Substitutions in a nanobody against a minor capsid protein

The target was the minor capsid protein from Listeriaceae, with this sequence: MIQRRLLIHNVEYKEYIPKSAYGEEWEEPVPVNRVRVQPVNRVVKTSNGDDIQSSTLIFIDRINSSPAFRPSEKSIFIFDNREYNVVSVDEVYTRGSNVHHWEVYCN

The starting nanobody, numbered sequentially along its chain, was: QVQLQESGGGLVQPGGSLRLSCAASGFTDRAAPLSWVRQAPGEGREWVSSIFLLDGSIFYAKSVKGRFTIARDNVKNTLYLLMDSLKSDDTAVYYCAKSYGVRAARADSWGQGTQVTVSS

Predicted starting complex, target first:
Amino acid sequence: MIQRRLLIHNVEYKEYIPKSAYGEEWEEPVPVNRVRVQPVNRVVKTSNGDDIQSSTLIFIDRINSSPAFRPSEKSIFIFDNREYNVVSVDEVYTRGSNVHHWEVYCN
Amino acid sequence: QVQLQESGGGLVQPGGSLRLSCAASGFTDRAAPLSWVRQAPGEGREWVSSIFLLDGSIFYAKSVKGRFTIARDNVKNTLYLLMDSLKSDDTAVYYCAKSYGVRAARADSWGQGTQVTVSS
Repeated sequence: MIQRRLLIHNVEYKEYIPKSAYGEEWEEPVPVNRVRVQPVNRVVKTSNGDDIQSSTLIFIDRINSSPAFRPSEKSIFIFDNREYNVVSVDEVYTRGSNVHHWEVYCN
Repeated sequence: QVQLQESGGGLVQPGGSLRLSCAASGFTDRAAPLSWVRQAPGEGREWVSSIFLLDGSIFYAKSVKGRFTIARDNVKNTLYLLMDSLKSDDTAVYYCAKSYGVRAARADSWGQGTQVTVSS
């Protein structure tokens, strides 16, 4: 588990709604607590194979984050009144079959 | 492969109670929330409640908060929706779903549904 003392940020999350005959839509924001938001400078690959620049990494821990869940690509995190689009999500394992945490690359 | 099957629906009078069950099997991914969603005849789907399986976070639609309770039995792998103070507006087919986000705007898997009818 990522220790709580490293998970000092609270954010909001808007799930992407792919049924978008009327343009892109997202659910209303919900709180996601005890995460870590930090800068990153990295090219990451989306699920479609596209290379996208990521400037922000969010850690969500299986044990200490609330809710603990895997975010979806194209969803939005809100932190410090800024919106961050989810471009890829890595599941990180250490031992066994249970996810340890998610690394959420945003731009 | 995830399999979801709802049960416990029926005919009930206004003010009555029902308990819905959703038997869930084939889960290997506990990172997705489980949700209850309902659909009245001729209407779109309406989100009811969600539970996040790893930490137990629970969310309710405003229309049902205080009347409905979502619960999970981890041993039986069963999701429940306890419905109290039922009103005619609660008449719908109720589905459980393995969903994304909080409000289940989209889902991987759906059950077949169970009918709840509230009438005098």

Every structure and binding outcome here came from computation rather than experiment.

The first candidate made three substitutions in the binder: F52N, G101N and A105S. F52, in CDR2, had rested on target P67 and F69. In CDR3, G101 had grazed target E15 and E27, while A105 lay against target I17 and E27, hydrogen-bonding to the latter through its backbone. Together, the substitutions probably impaired binding severely. No reliable pose emerged, and trading an aromatic ring for a small amide over a hydrophobic patch was one plausible cause.

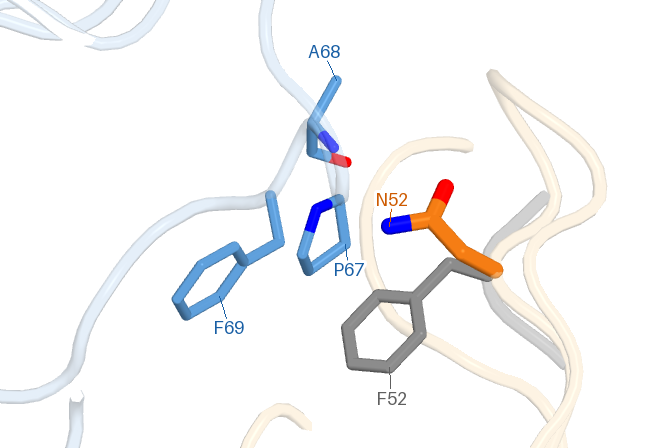
F52N laid onto the earlier pose by target P67, A68 and F69, with the old side chain gray, the new one orange and target residues blue. In every panel, a dashed line is a polar contact in that particular model; the discussion ignores those that don't recur across predictions.

Next, R30D, V102P and A104G were examined on the starting design. Binder R30 had no steady partner, V102 touched target V30, and the backbones of V102 and A104 bonded to target E27. Predicted binding was essentially unaffected. The proline reached target Y13 as well as V30, but both backbone bonds disappeared, so added packing may have offset lost hydrogen bonding.

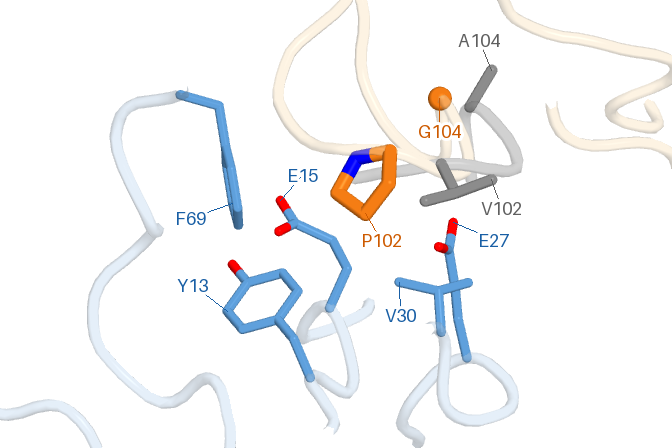
V102P and A104G with target Y13, E27 and V30.

Another candidate brought A31V and A32F into CDR1, where A31 had touched target W102 and A32 had made no lasting contact. In the prediction, this binder fell far short of the running best, still the starting design. It could not be placed with confidence, so contacts offered no explanation, though a phenyl ring may have been too bulky for the loop.

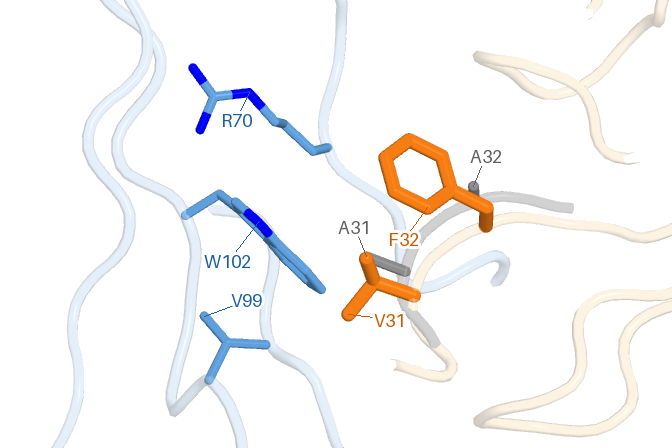
A31V and A32F with target R70, V99 and W102.

Then came R103Y and R106S. Binder R103 had hydrogen-bonded to target E27 and E28, while R106 formed a salt bridge with target E15 and also met P18 and S72. So edited, the binder was expected to bind far less strongly. No dependable pose was found. Removing two positive charges beside this acidic stretch of the target was a likely reason.

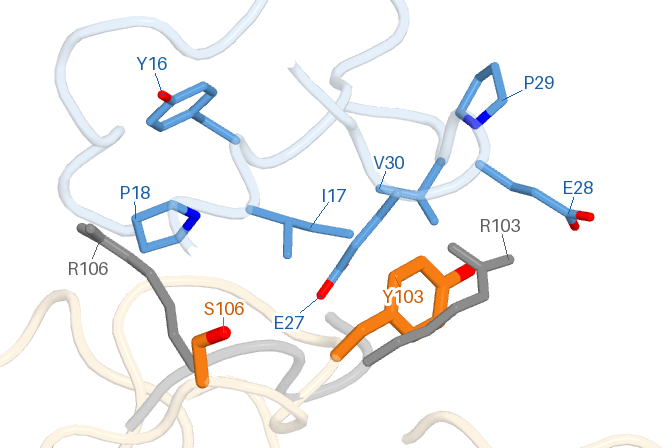
R103Y and R106S laid onto the earlier pose, near target P18, E27 and E28.

The following candidate combined A31V, V102P and R103G. The old alanine had touched target W102, the valine target V30 and E27, and the arginine target E27 and E28. The variant's predicted affinity was higher, and it became the running best.

The pose shifted. V31 stayed on target W102, P102 settled against target Y13, V30 and F69, and G103 only skimmed target E27. Binder F59 also gained target V30 and P31. Proline's rigid, nonpolar ring plausibly suited that hydrophobic patch, although it had brought no net gain with different companions earlier.

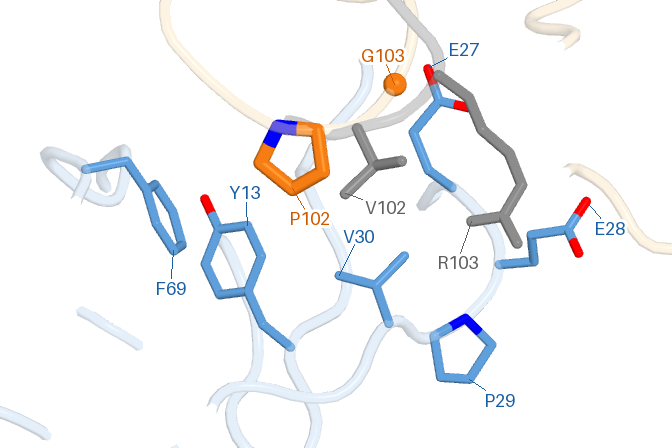
V102P and R103G with target Y13, E27, V30 and F69.

On that new background came D55F, P102E and A105L. Binder D55 had hydrogen-bonded to target S66, P102 occupied the patch just described, and A105 met target I17 and E27. On this prediction, the trio would make binding much weaker. There was no trustworthy pose to inspect, but a carboxylate among hydrophobic side chains could have been costly, as could the extra bulk of leucine.

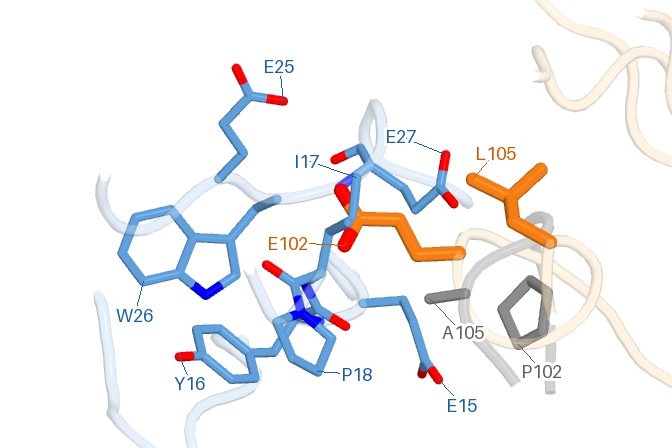
P102E and A105L laid onto the earlier pose, near target E15, I17 and E27.

R30D and Y100K changed two peripheral binder residues: R30 had lacked a steady contact, and Y100 had only brushed target F69 and R70. The pair improved predicted binding and was carried forward. D30 now formed a salt bridge with target R62, while K100 lay loosely near target E15, R70 and S72. Better charge matching seemed the likely reason, though D30 had found no such partner in its earlier appearance.

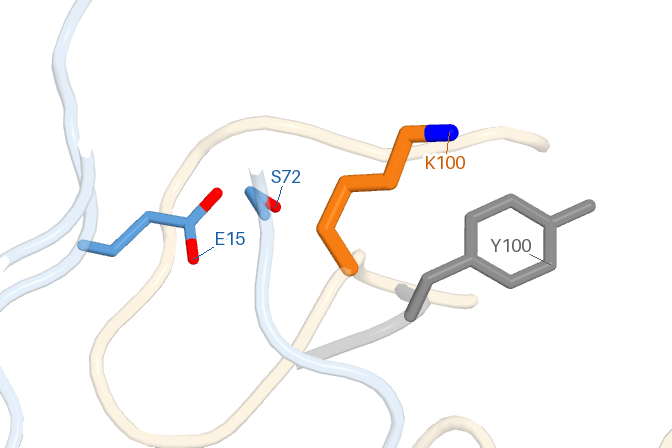
Y100K with target E15 and S72.

F59I and P102Y were examined next. Binder F59 had covered target V30, P31 and P67, and P102 had nestled among target Y13, V30, P67 and F69. Modelled binding was greatly diminished. Isoleucine retained only target V30, and tyrosine picked up target E15 but let go of P67 and F69. The surface apparently needed particular shapes as well as hydrophobicity.

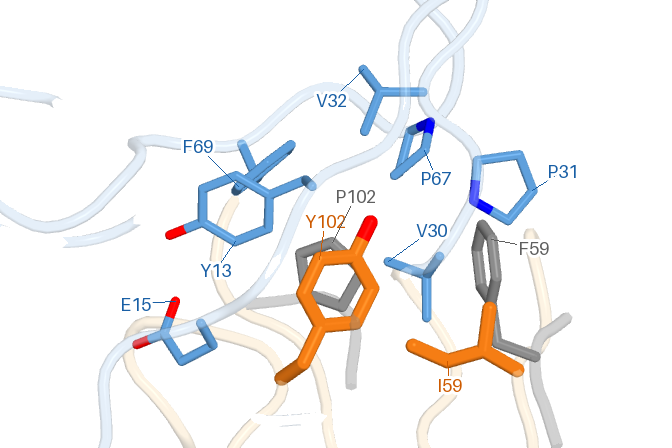
P102Y and F59I with target Y13, V30, P31, P67 and F69.

The next candidate carried F52G, S57N and A105L. Binder F52 had leaned on target P67, S57 had hydrogen-bonded to target S66, and the A105 backbone had bonded to target E27. By computation, it badly underperformed the running best. No convincing pose remained. Losing the ring at 52 and adding leucine at 105 had each featured in an earlier setback, so either could have contributed.

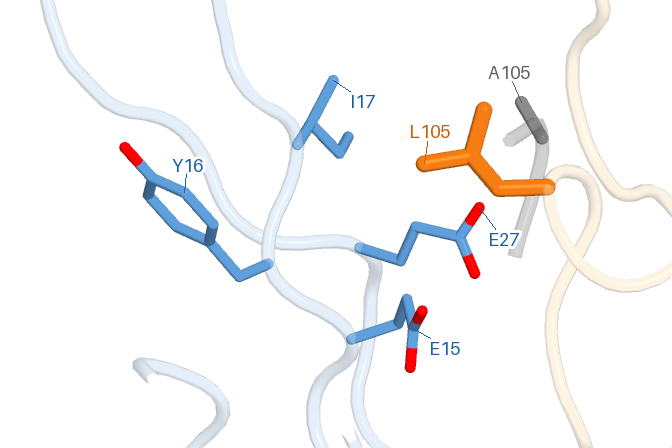
A105L with target E15, Y16, I17 and E27.

F59Y, G101S and R106E followed. Binder F59 had spanned target V30, P31 and P67, G101 had scarcely reached target F69, and R106 had paired with target E15 and touched P18. With these substitutions, the binder was expected to bind less strongly. Y59 lost target V30 and E106 held nothing steadily, although S101 bonded to target E15 and pressed on F69. Reversing the charge beside a glutamate probably outweighed those gains.

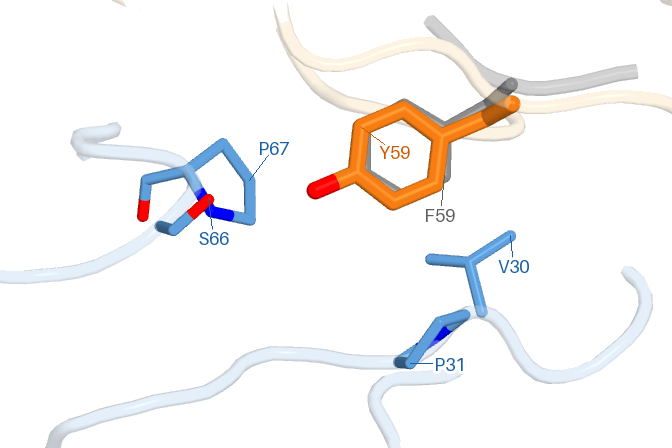
F59Y with target V30, P31, S66 and P67.

Then K100D was paired with A105G. The lysine had hovered near target E15, R70 and S72, and the alanine had made its backbone bond to target E27. The variant's computed affinity appeared far lower. D100 only brushed target F69 and R70, and G105 lost steady contact, though binder A104 now bonded to target E27. An acid near target E15, a floppier loop, or both may have been responsible.

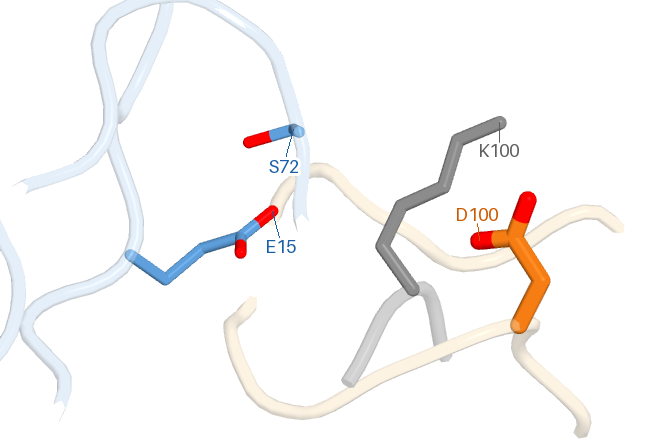
K100D with target E15 and S72.

D55N and F59L altered the binder's hydrogen bond partner for target S66 and its ring over target V30, P31 and P67. On this prediction, they would make binding no different, and the running best stayed. Leucine kept the ring's partners, while N55 bonded to the backbone of target R62, I63 and S65. Binder L54 gained packing as D30 and V31 lost their contacts, which suggested an even trade.

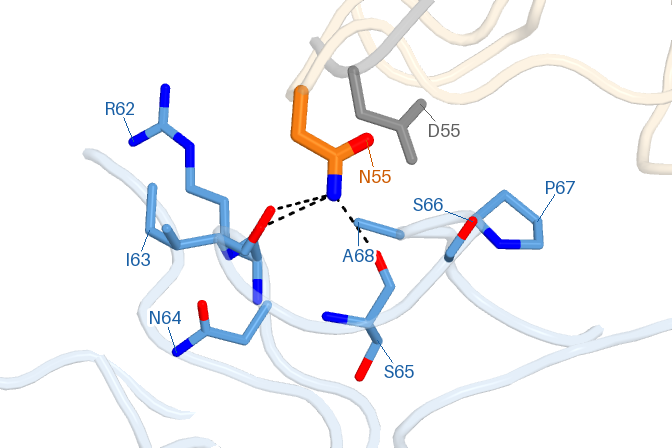
D55N with target R62, I63, S65 and S66.

Next were L54H and G103A. Binder L54 had lain against target R62, and G103 had lightly touched target E27 and V30. The pair probably impaired binding a great deal. Both new residues made only glancing contacts, and binder W47 came away from target E28 and V30. Histidine may have packed less well along the arginine, or the loop may have needed glycine's backbone freedom.

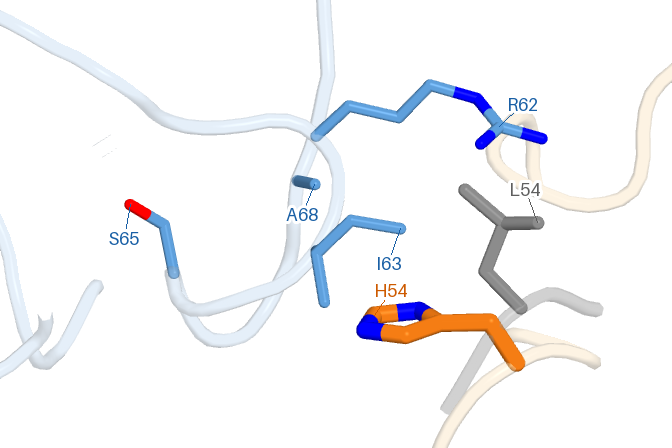
L54H with target R62, I63, S65 and A68.

P33S and S57T were then examined. Binder P33 had no regular contact, while S57 hydrogen-bonded to target S66. Predicted binding was enhanced, and this candidate became the running best.

T57 kept the bond and added packing on target P67, as its extra methyl group might allow. Binder F52 regained target F69, and the backbones of G103 and A104 bonded to target E27. S33 had no steady partner but could have acted through loop shape, so the credit could not be divided.

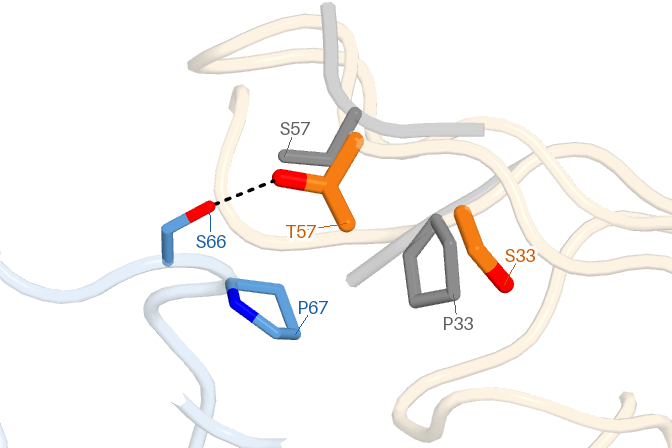
S57T and P33S with target S66 and P67.

From there, a candidate introduced V31F, K100W and A105H. Binder V31 had touched target W102, K100 had grazed target F69 and R70, and A105 had fitted against target E15, I17 and E27. In the model, it underperformed the running best. F31 lost its contact and W100 remained marginal. H105 bonded to target E27, but the bonds from G103 and A104 vanished, suggesting that larger side chains had disturbed a close fit.

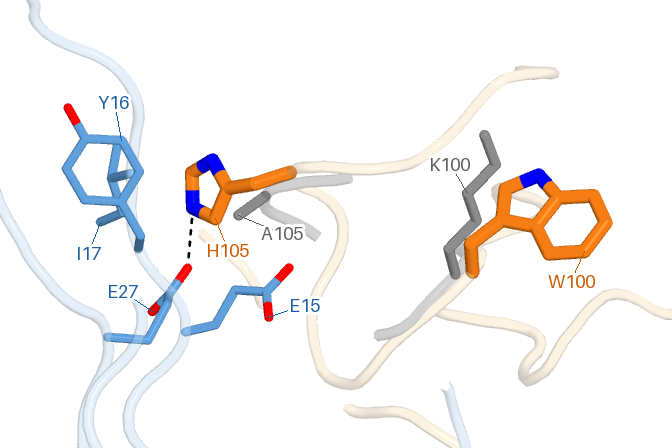
A105H and K100W with target E15, I17 and E27.

V31E, F59I and R106K came next. The valine had met target W102, and the phenylalanine target V30, P31 and P67. The arginine had bridged to target E15, touched S72 and bonded to the R70 backbone. Edited this way, the binder was predicted to bind much less strongly. E31 gained a salt bridge with target R62, but K106 made none with target E15, and I59 again held only target V30. Positive charge alone may not have replaced arginine, though isoleucine was equally suspect.

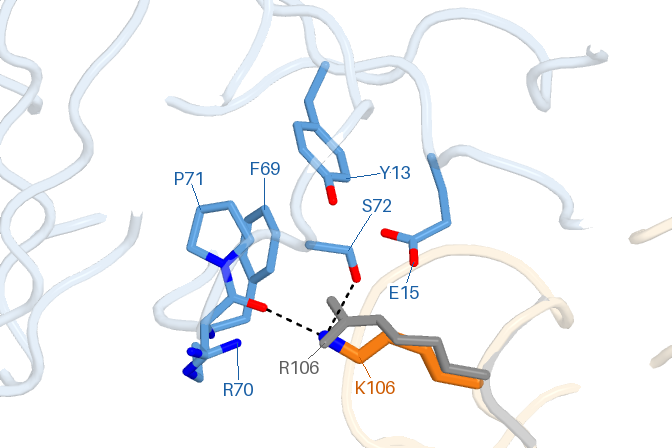
R106K with target E15, R70 and S72.

Another candidate joined T57S to R106D. Binder T57 had engaged target S66 and P67, and R106 target E15, R70 and S72. Compared with the running best, its modelled affinity seemed far lower. The pose moved, neither new residue kept a steady contact, and binder G103 and A104 released target E27. Repulsion between the aspartate and target E15 was a reasonable inference.

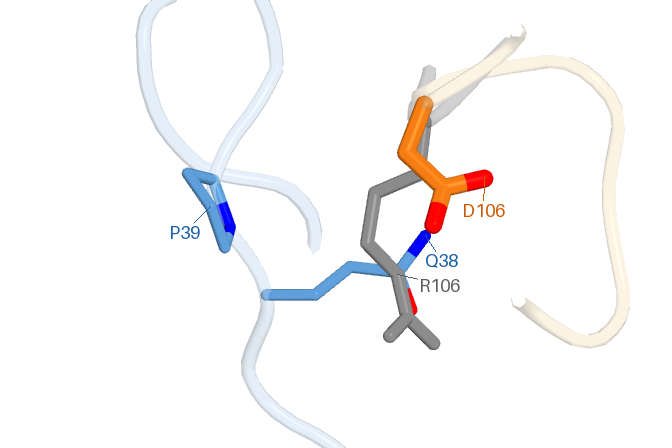
R106D, with the old binder laid onto the new pose, near target Q38 and P39.

F52S and A105R replaced the binder's ring on target P67 and F69 and its alanine against target E15, I17 and E27. On this prediction, they would make binding much weaker. R105 formed salt bridges with target E25 and E27, yet S52 lost contact, and in the shifted pose binder D30, V31 and L54 lost their partners too. The new charge pairs apparently could not make up for the missing aromatic anchor.

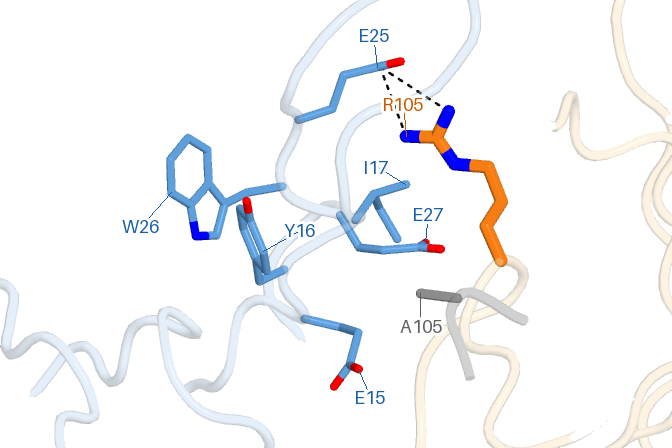
A105R with target I17, E25 and E27.

F59L and R106H changed the binder's ring over target V30, P31 and P67 and its arginine at target E15. Together they were predicted to impair binding sharply. L59 lost target P67, and H106 touched target E15, Y16 and P18 without forming a salt bridge. Because leucine at 59 had been tolerated in an earlier combination, the shorter, mostly neutral histidine was the likelier cause.

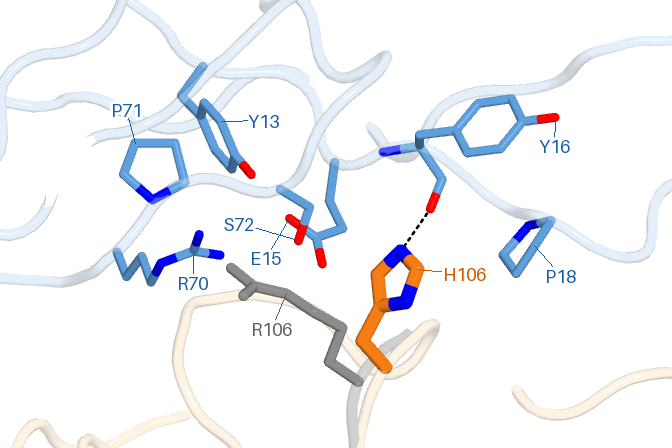
R106H with target E15, Y16, P18 and R70.

The best design overall was the candidate that added P33S and S57T to the retained R30D, A31V, Y100K, V102P and R103G. It had a confidently modelled interface and was predicted to bind far better than the starting nanobody.

Its sequence was: QVQLQESGGGLVQPGGSLRLSCAASGFTDDVASLSWVRQAPGEGREWVSSIFLLDGTIFYAKSVKGRFTIARDNVKNTLYLLMDSLKSDDTAVYYCAKSKGPGAARADSWGQGTQVTVSS

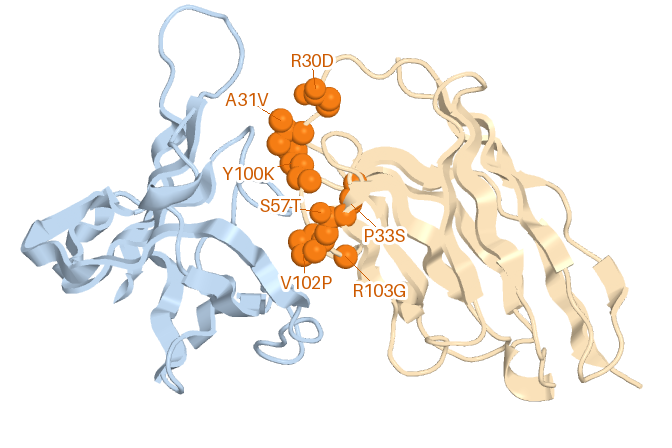
The whole final complex, with the target pale blue, the binder pale orange and side chains that differ from the start as orange spheres.

So what did this target want from a binder? Substitutions always came in groups, so the lessons remained inferences. The predictions favored well-fitted hydrophobic residues over target Y13, V30, P31, P67 and F69: phenylalanine at binder position 52, proline at 102, and phenylalanine, or possibly leucine, at 59. They favored small residues at binder 103 to 105, whose backbones bonded to target E27, and arginine at 106 to pair with target E15.

Around that core, they favored threonine at binder 57 and aspartate or asparagine at 55 for hydrogen bonds to the target's loop around S66. Aspartate at 30 and leucine at 54 met target R62, valine at 31 met target W102, and lysine at 100 sat at the edge.

They disfavored candidates that removed binder F52 or R106, put isoleucine at 59, replaced P102 with glutamate or tyrosine, or moved away from alanine at 105. Even fresh salt bridges did not rescue predicted binding when those core contacts were given up.